Engineer: The target is an ester cyclase from Actinomycetes, possibly a single domain of it: MKDLVVQMISLLSDLVCTIDVGPLVDGDHVVVRWVATGHYGGGMPGAGAPVGREMTFHGTGILRIANDRVIEYWLNADTLDLMTQLPVGAG

The starting binder is a nanobody, with each chain numbered sequentially: QVQLQESGGGLVQAGGSLRLSCAASGSDISDYPVGWYRQAPGKEREFVAGIDPFGSTLYADSVKGRFTISRDNDTVYLQMNSLKPEDTAVYYCAALVPSEEKDPRMTLYWGQGTQVTVSS

A model of the two together, with the target as the first chain:
């Protein structure tokens, strides 16, 4: 599994990400607890899905920084919370 | 493309138990979230329980303490205990996975459903 969090973010348009906790910094590592909010409408194939539903989910990122770039990261998110917000009409 | 097949539904008396299974083929779902949903006649499909790839679970309030979701690689189970007539519904397995071919975006893939009927 590669970047499940990144794949799930692709379901949202006009994504806004804010920080709930952090940034917490120790050396070259940064930790943030974030909340992402956007609208469903960009990622799910099929007719009949509600477009424009606001969706919100939370996650945590650990980022390793070198030369002002993220060179390594670990992302976890509340993926089941996002799943329960998806439209459940038959495809 | 992933294909999901539910089994284990049936008729049971109130207070009884059933164990539903959801088997995946066509693609590996072990790295993705999977859930059980249900739809009673005349009602909208509703979330029942879900499990992520790391074993975290989430339950609808109406089933907490009675239902247990678990997974073994590409098979997801729903153990349903202390069943009530209001649990009567068609139960669907759903997996949130990327499209296989040329679309990397994720979608919900649904099984065909299995009927659960709880008699009073």
């Amino acid at each position: 599994m590669k970047d499940l969090v990144v794949q799930m973010i692709s379901l949202l348009s006009d994504l806004v990400c804010t920080i709930d906790v952090g940034p917490l910094v120790d050396g070259d590592h940064v930790v943030v607890r974030w909340v992402a909010t956007g609208h469903y409408g960009g990622g799910m194939p099929g007719a009949g899905a509600p477009v424009g539903r606001e969706m919100t989910f939370h996650g945590t990122g650990i980022l390793r920084i070198a030369n002002d770039r993220v060179i390594e990261y670990w992302l976890n998110a509340d993926t089941l919370d996002l799943m329960t917000q998806l439209p459940v009409g038959a495809g | 493309q992933v294909q999901l097949q539910e089994s284990g539904g049936g008729l049971v008396q109130a207070g009884g138990s059933l164990r539903l299974s959801c088997a995946a083929s066509g693609s590996d779902i072990s790295d993705y979230p999977v859930g059980w949903y249900r739809q009673a006649p005349g009602k909208e499909r509703e979330f029942v329980a879900g499990i992520d790839p790391f074993g975290s679970t989430l339950y609808a309030d109406s089933v907490k303490g009675r239902f247990t979701i678990s997974r073994d690689n590409d098979t997801v189970y729903l153990q349903m205990n202390s069943l009530k007539p209001e649990d009567t519904a068609v139960y669907y397995c759903a997996a949130l996975v990327p499209s296989e071919e040329k679309d990397p975006r994720m979608t919900l893939y649904w099984g065909q459903g299995t009927q659960v009927t709880v008699s009073s």

All structures and binding outcomes here are computed predictions, not measurements.

What happens with G50→H + P98→S in the binder?

Analyst: That variant is predicted to impair binding. In the starting design, G50 in CDR2 just grazes target L80, and P98 in CDR3 grazes target Q7. The variant cannot be placed reliably, so its contacts are unknown. Histidine may crowd the space glycine leaves, or losing proline may loosen the loop.

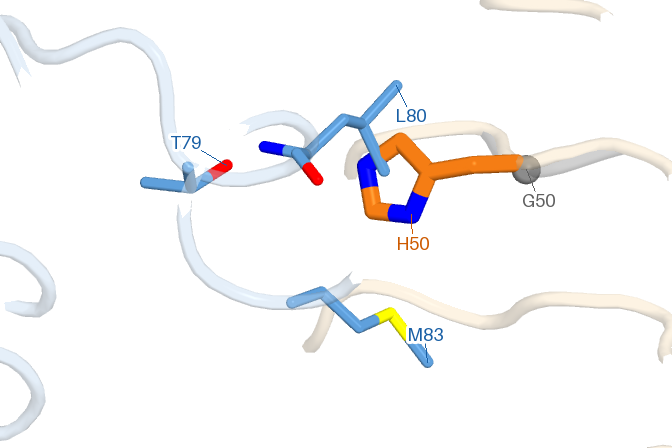
G50→H is overlaid on the earlier pose, with the old residue gray, the new one orange, and target T79, L80 and M83 blue. Here and below, any dashes link polar atoms that lie close in one sampled model; the text counts only contacts that most of the models share.

Engineer: What about P33→T + A94→F?

Analyst: Predicted binding is essentially unchanged. In CDR1, P33 rests against target L4, whereas threonine hydrogen-bonds to target T79 and contacts M83. At the base of CDR3, phenylalanine turns a marginal touch on target M83 into real packing. However, the binder shifts and loses contacts with target M1, L4 and M8, which may cancel the gains. The starting design remains the incumbent.

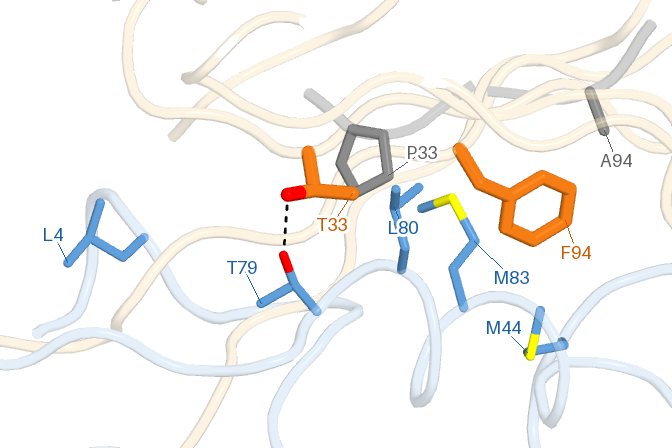
P33→T + A94→F is shown with target L4, M44, T79, L80 and M83.

Engineer: How does G50→H + L96→Y fare?

Analyst: It is expected to be a weaker binder. L96 in CDR3 sits against target M8 and L86, a nonpolar patch that may not accommodate tyrosine's larger ring and hydroxyl. But no dependable pose emerges, and the histidine near target L80 could equally be responsible.

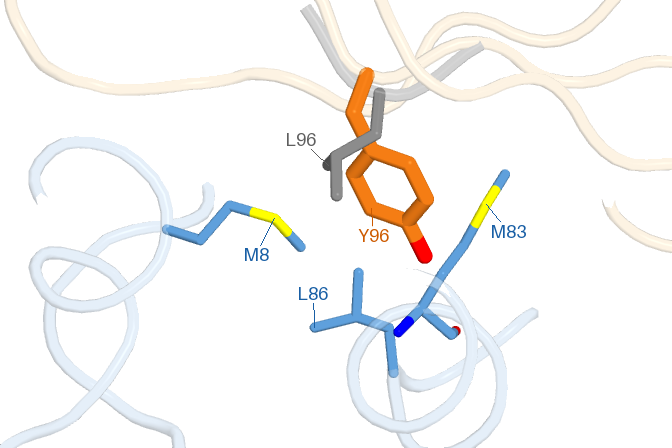
L96→Y is overlaid on the earlier pose beside target M8, M83 and L86.

Engineer: And G35→Y + T107→I?

Analyst: This pair is predicted to impair binding. G35 in CDR1 lies at the edge of contact with target M83, as T107 in CDR3 does with target M44. The variant's placement is uncertain, though a ring replacing glycine plausibly needs more room than exists.

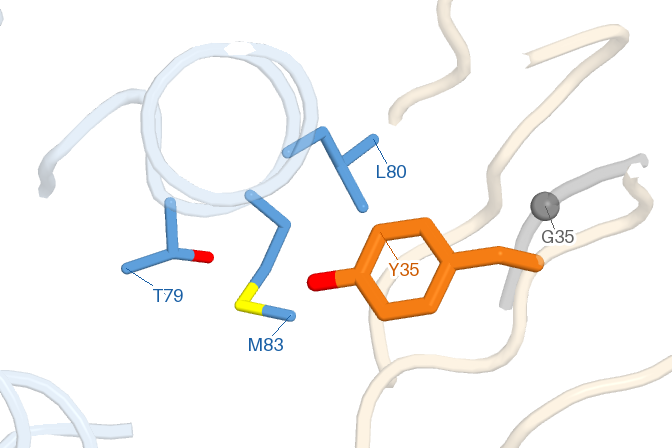
G35→Y appears with target T79, L80 and M83.

Engineer: What does Y32→F + L96→K do?

Analyst: A weaker binder is expected. Y32 in CDR1 leans on target L4, and phenylalanine removes only its hydroxyl. Lysine brings a charge to where leucine meets target M8 and L86. Burying that charge seems the likelier cost, but there is no trustworthy pose to confirm it.

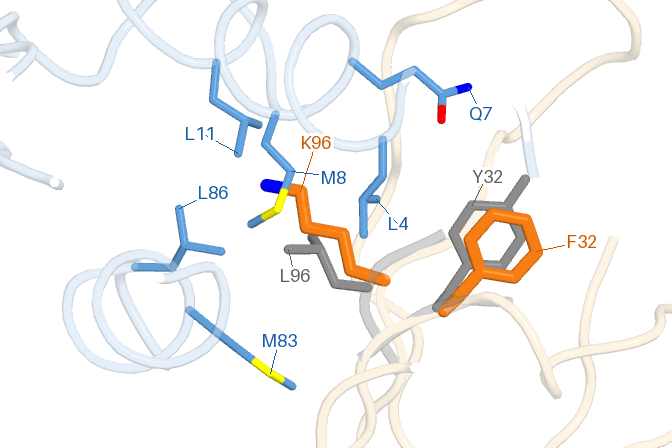
Y32→F + L96→K is overlaid on the earlier pose near target L4, M8 and L86.

Engineer: How about G50→D + S56→P, both in CDR2?

Analyst: They are predicted to impair binding. Both original residues only brush target L80, and the new contacts are unresolved. A carboxylate is a poor neighbour for leucine, and both substitutions restrict the backbone, so either might disturb the loop.

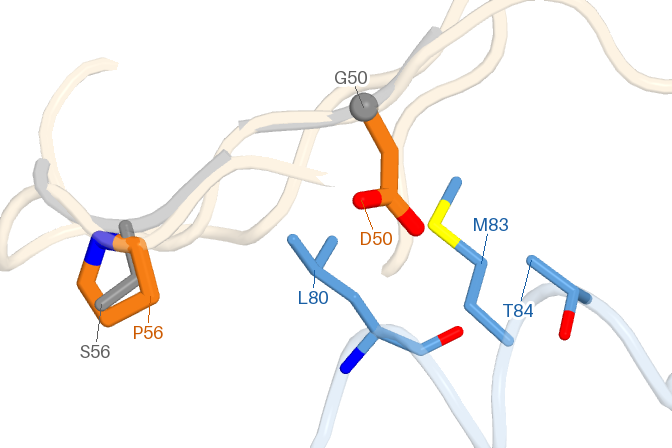
G50→D + S56→P is overlaid on the earlier pose with target L80, M83 and T84.

Engineer: What comes of D52→E + P104→Y?

Analyst: This variant is predicted to improve binding and becomes the incumbent. D52 in CDR2 lies against target L80. Glutamate keeps that contact and adds hydrogen bonds to the backbone of target T79 and L80, probably because it reaches one carbon farther. In CDR3, P104 has no lasting contact, while tyrosine meets target P45.

Binder P33 also moves from target L4 to T79, and the backbone of binder S99 bonds to target Q7, although some CDR2 contacts with target M1 and L4 disappear. Neither substitution can take sole credit.

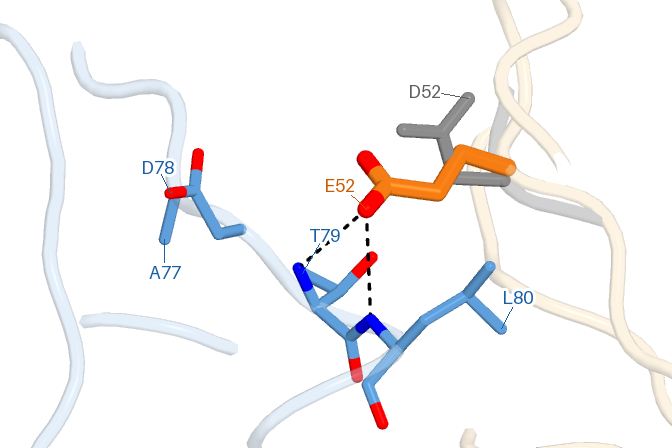
D52→E is shown with target A77, D78, T79 and L80, the old binder overlaid on the new pose.

Engineer: From that incumbent, what about G50→N + L58→M?

Analyst: It is expected to be a much weaker binder. In the incumbent's CDR2, G50 skims target L80, and L58 skims target L80 and T84. The variant has no reliable placement. Histidine, aspartate and asparagine at 50 all appear in losing variants, suggesting that glycine's size or flexibility matters, although each comes with another substitution.

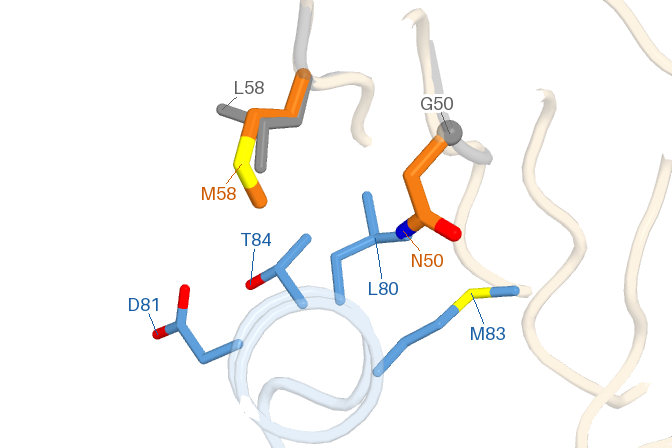
G50→N + L58→M is overlaid on the earlier pose by target L80, D81, M83 and T84.

Engineer: And I51→F + P53→H?

Analyst: These are predicted to impair binding severely. I51 hardly reaches target L80, while P53 contacts target M1. The new contacts cannot be assigned. Position 51 usually faces into a nanobody's core, so a bulkier residue there, together with the loss of proline, might reshape CDR2.

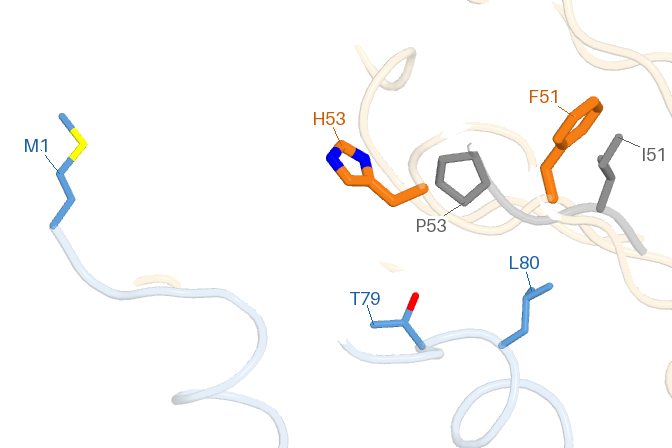
I51→F + P53→H is drawn with target M1, T79 and L80.

Engineer: What is the effect of V97→P + P98→T?

Analyst: Expect a weaker binder. V97 lightly touches target L4 and Q7, and P98 sits against target D3 and L4. Moving the proline back one position may redirect CDR3, though the variant's pose is too uncertain to show how.

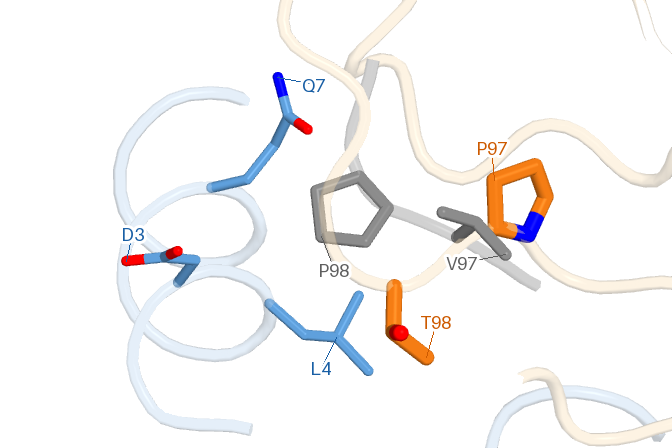
V97→P + P98→T appears beside target D3, L4 and Q7.

Engineer: What about P98→T + S99→R?

Analyst: That is also predicted to impair binding. Position 98 loses its packing against target D3 and L4, and position 99 loses its backbone hydrogen bond to target Q7. Neither new residue finds a consistent partner. Binder M106 gains contact with target L82, apparently too little to compensate.

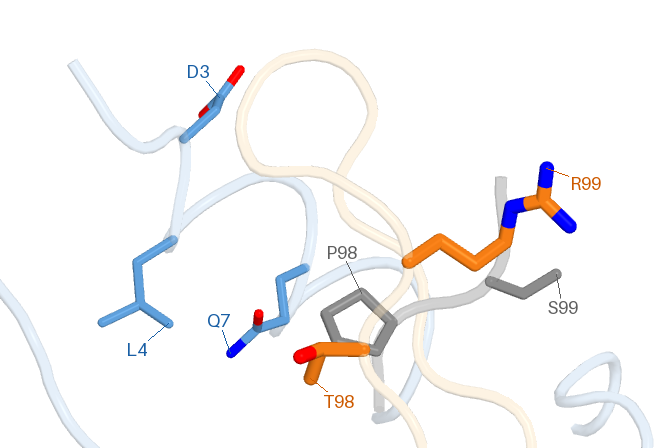
P98→T + S99→R is shown with target D3, L4 and Q7.

Engineer: How does G35→R + E52→Y compare?

Analyst: A far weaker binder is expected, with no credible pose. Tyrosine is unlikely to reproduce glutamate's hydrogen bonds to the backbone of target T79 and L80. Arginine, meanwhile, puts a long charged chain where glycine just reaches target M83. Either could be costly.

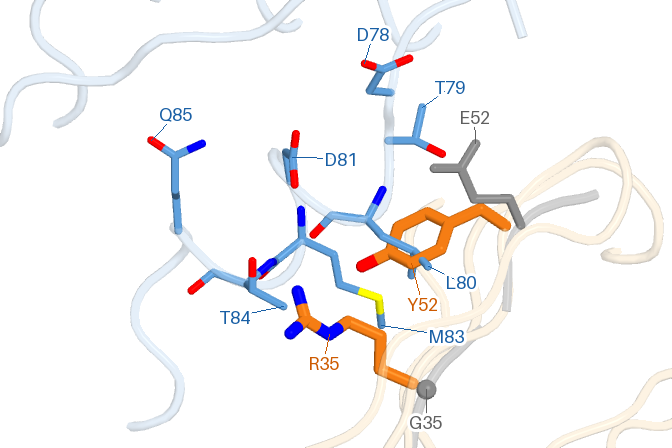
G35→R + E52→Y is overlaid on the earlier pose near target T79, L80 and M83.

Engineer: And I51→R + L108→A?

Analyst: This is predicted to impair binding greatly. L108 in CDR3 nestles against target M83 and L86, and alanine removes most of that nonpolar side chain. I51 has only slight contact with target L80, but arginine there could disturb the binder's own core. Without a reliable pose, both explanations remain inferences.

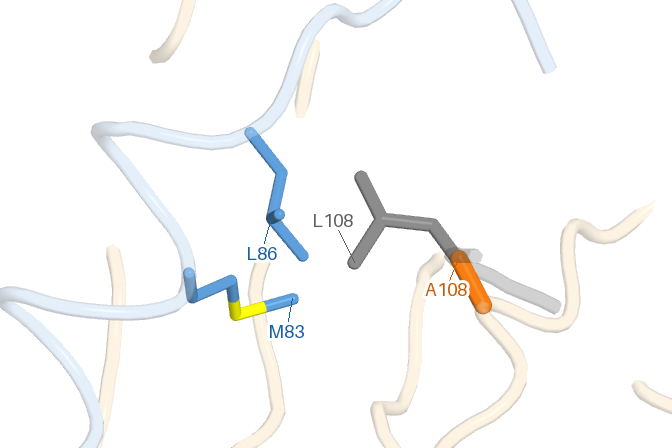
L108→A is overlaid on the earlier pose beside target M83 and L86.

Engineer: What happens with T107→R + L108→F?

Analyst: It is expected to be a stronger binder and takes over as the incumbent. Phenylalanine keeps leucine's contacts with target M83 and L86 and extends to M44, G46, A47 and P87, while its backbone hydrogen-bonds to that of target P45. The broad ring seems well suited to bridging these two largely nonpolar stretches. Arginine lies against target P45, where threonine has no stable contact.

Framework R45 of the binder also bonds to the backbone of target P87, though the hydrogen bonds from E52 to target T79 and from S99 to target Q7 are lost. The gain belongs to the pair.

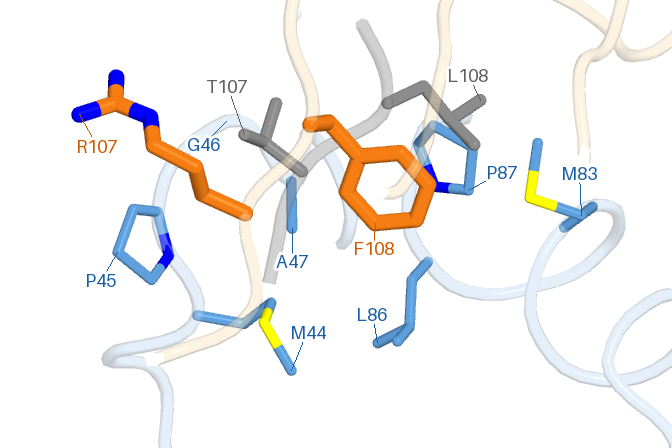
T107→R + L108→F is drawn with target M44, P45, G46, A47, M83, L86 and P87.

Engineer: Building on that, what does T57→R + F108→Y do?

Analyst: It is predicted to impair binding. Position 57 in CDR2 only grazes target L80 either way. Tyrosine preserves much of phenylalanine's arrangement but loses target A47 and M83, and binder L96 also loses target M83. The hydroxyl may fit poorly in this nonpolar site, although the arginine could contribute.

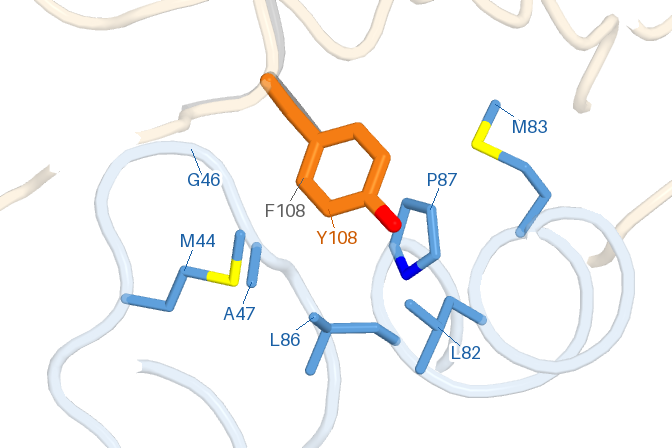
F108→Y appears among target M44, G46, A47, L82, M83, L86 and P87.

Engineer: How about G35→V + F108→K?

Analyst: That variant is expected to be a much weaker binder, and its position on the target is unresolved. Lysine replaces the ring between target M44 and L86 with a flexible, charged chain. Valine adds bulk near target M83, where tyrosine and arginine at 35 also accompany losses, so space there may be tight.

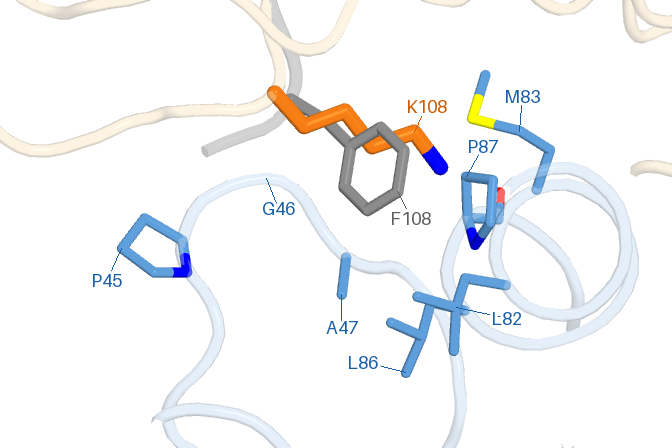
F108→K is overlaid on the earlier pose near target P45, G46, M83 and L86.

Engineer: And L58→F + R107→Q?

Analyst: The pair is predicted to impair binding sharply. The binder shifts: position 58 leaves target L80 for V6 and S10, and position 107 leaves target P45 for V16. Binder E52 loses its packing with target L80, and binder L96 loses target L4 and M83. The new contacts seem a poor replacement for that network.

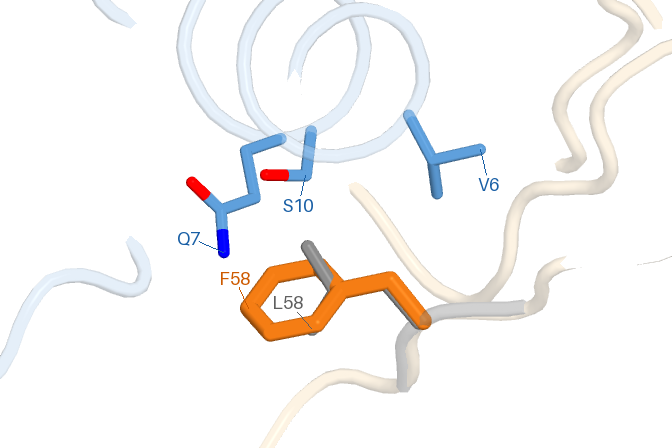
L58→F is shown with target V6, Q7 and S10, the old binder overlaid on the new pose.

Engineer: What about V34→I + R105→E?

Analyst: This is predicted to improve binding, making it the incumbent. In CDR3, R105 only brushes target Q7, whereas glutamate settles against target P45. Position 34 in CDR1 stays at the fringe of target M83. Binder E52 regains its hydrogen bond to the backbone of target T79, and binder Y104 gains contact with target D3. No salt bridge appears to explain a benefit from reversing the charge, and isoleucine could be helping indirectly.

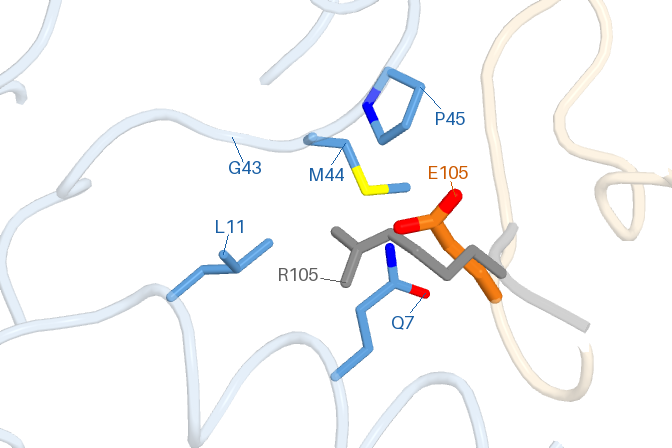
R105→E is drawn with target Q7, L11, G43, M44 and P45.

Engineer: Which design is best overall?

Analyst: The one carrying V34→I + D52→E + P104→Y + R105→E + T107→R + L108→F. It is expected to be a far stronger binder than the start, with moderate confidence in its modelled interface. Its sequence is: QVQLQESGGGLVQAGGSLRLSCAASGSDISDYPIGWYRQAPGKEREFVAGIEPFGSTLYADSVKGRFTISRDNDTVYLQMNSLKPEDTAVYYCAALVPSEEKDYEMRFYWGQGTQVTVSS

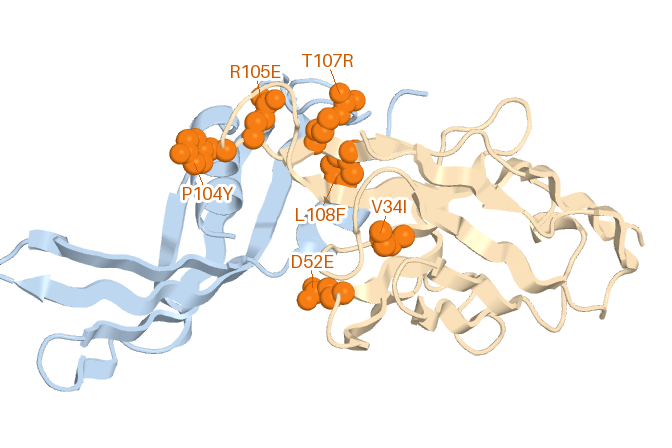
The whole final complex shows the target in pale blue, the binder in pale orange, and side chains differing from the start as orange spheres.

Engineer: What does this target want from a binder?

Analyst: The predictions favor nonpolar packing around target M83, L86 and P87, supported by hydrogen bonds to the target's backbone. Phenylalanine at binder 108 links that patch to the target loop from M44 to A47, while glutamate at 52 reaches the backbone of target T79 and L80. Leucines at 58 and 96 cover target L80, L4 and M83. Binder Y104 and M106 meet the target helix at D3, L4 and Q7, and the long side chains of E105 and R107 lie against target P45. The framework contributes too, with Y37, R45 and W110 bonding to the target's backbone and F47 contacting target M83 and T84.

The predictions also favor keeping glycine at binder 35 and 50, isoleucine at 51 and proline at 98. They disfavor variants with tyrosine or lysine at 96, tyrosine at 52, or a small, charged or hydroxyl-bearing residue at 108. Because every variant pairs two substitutions, each preference for a single position remains an inference.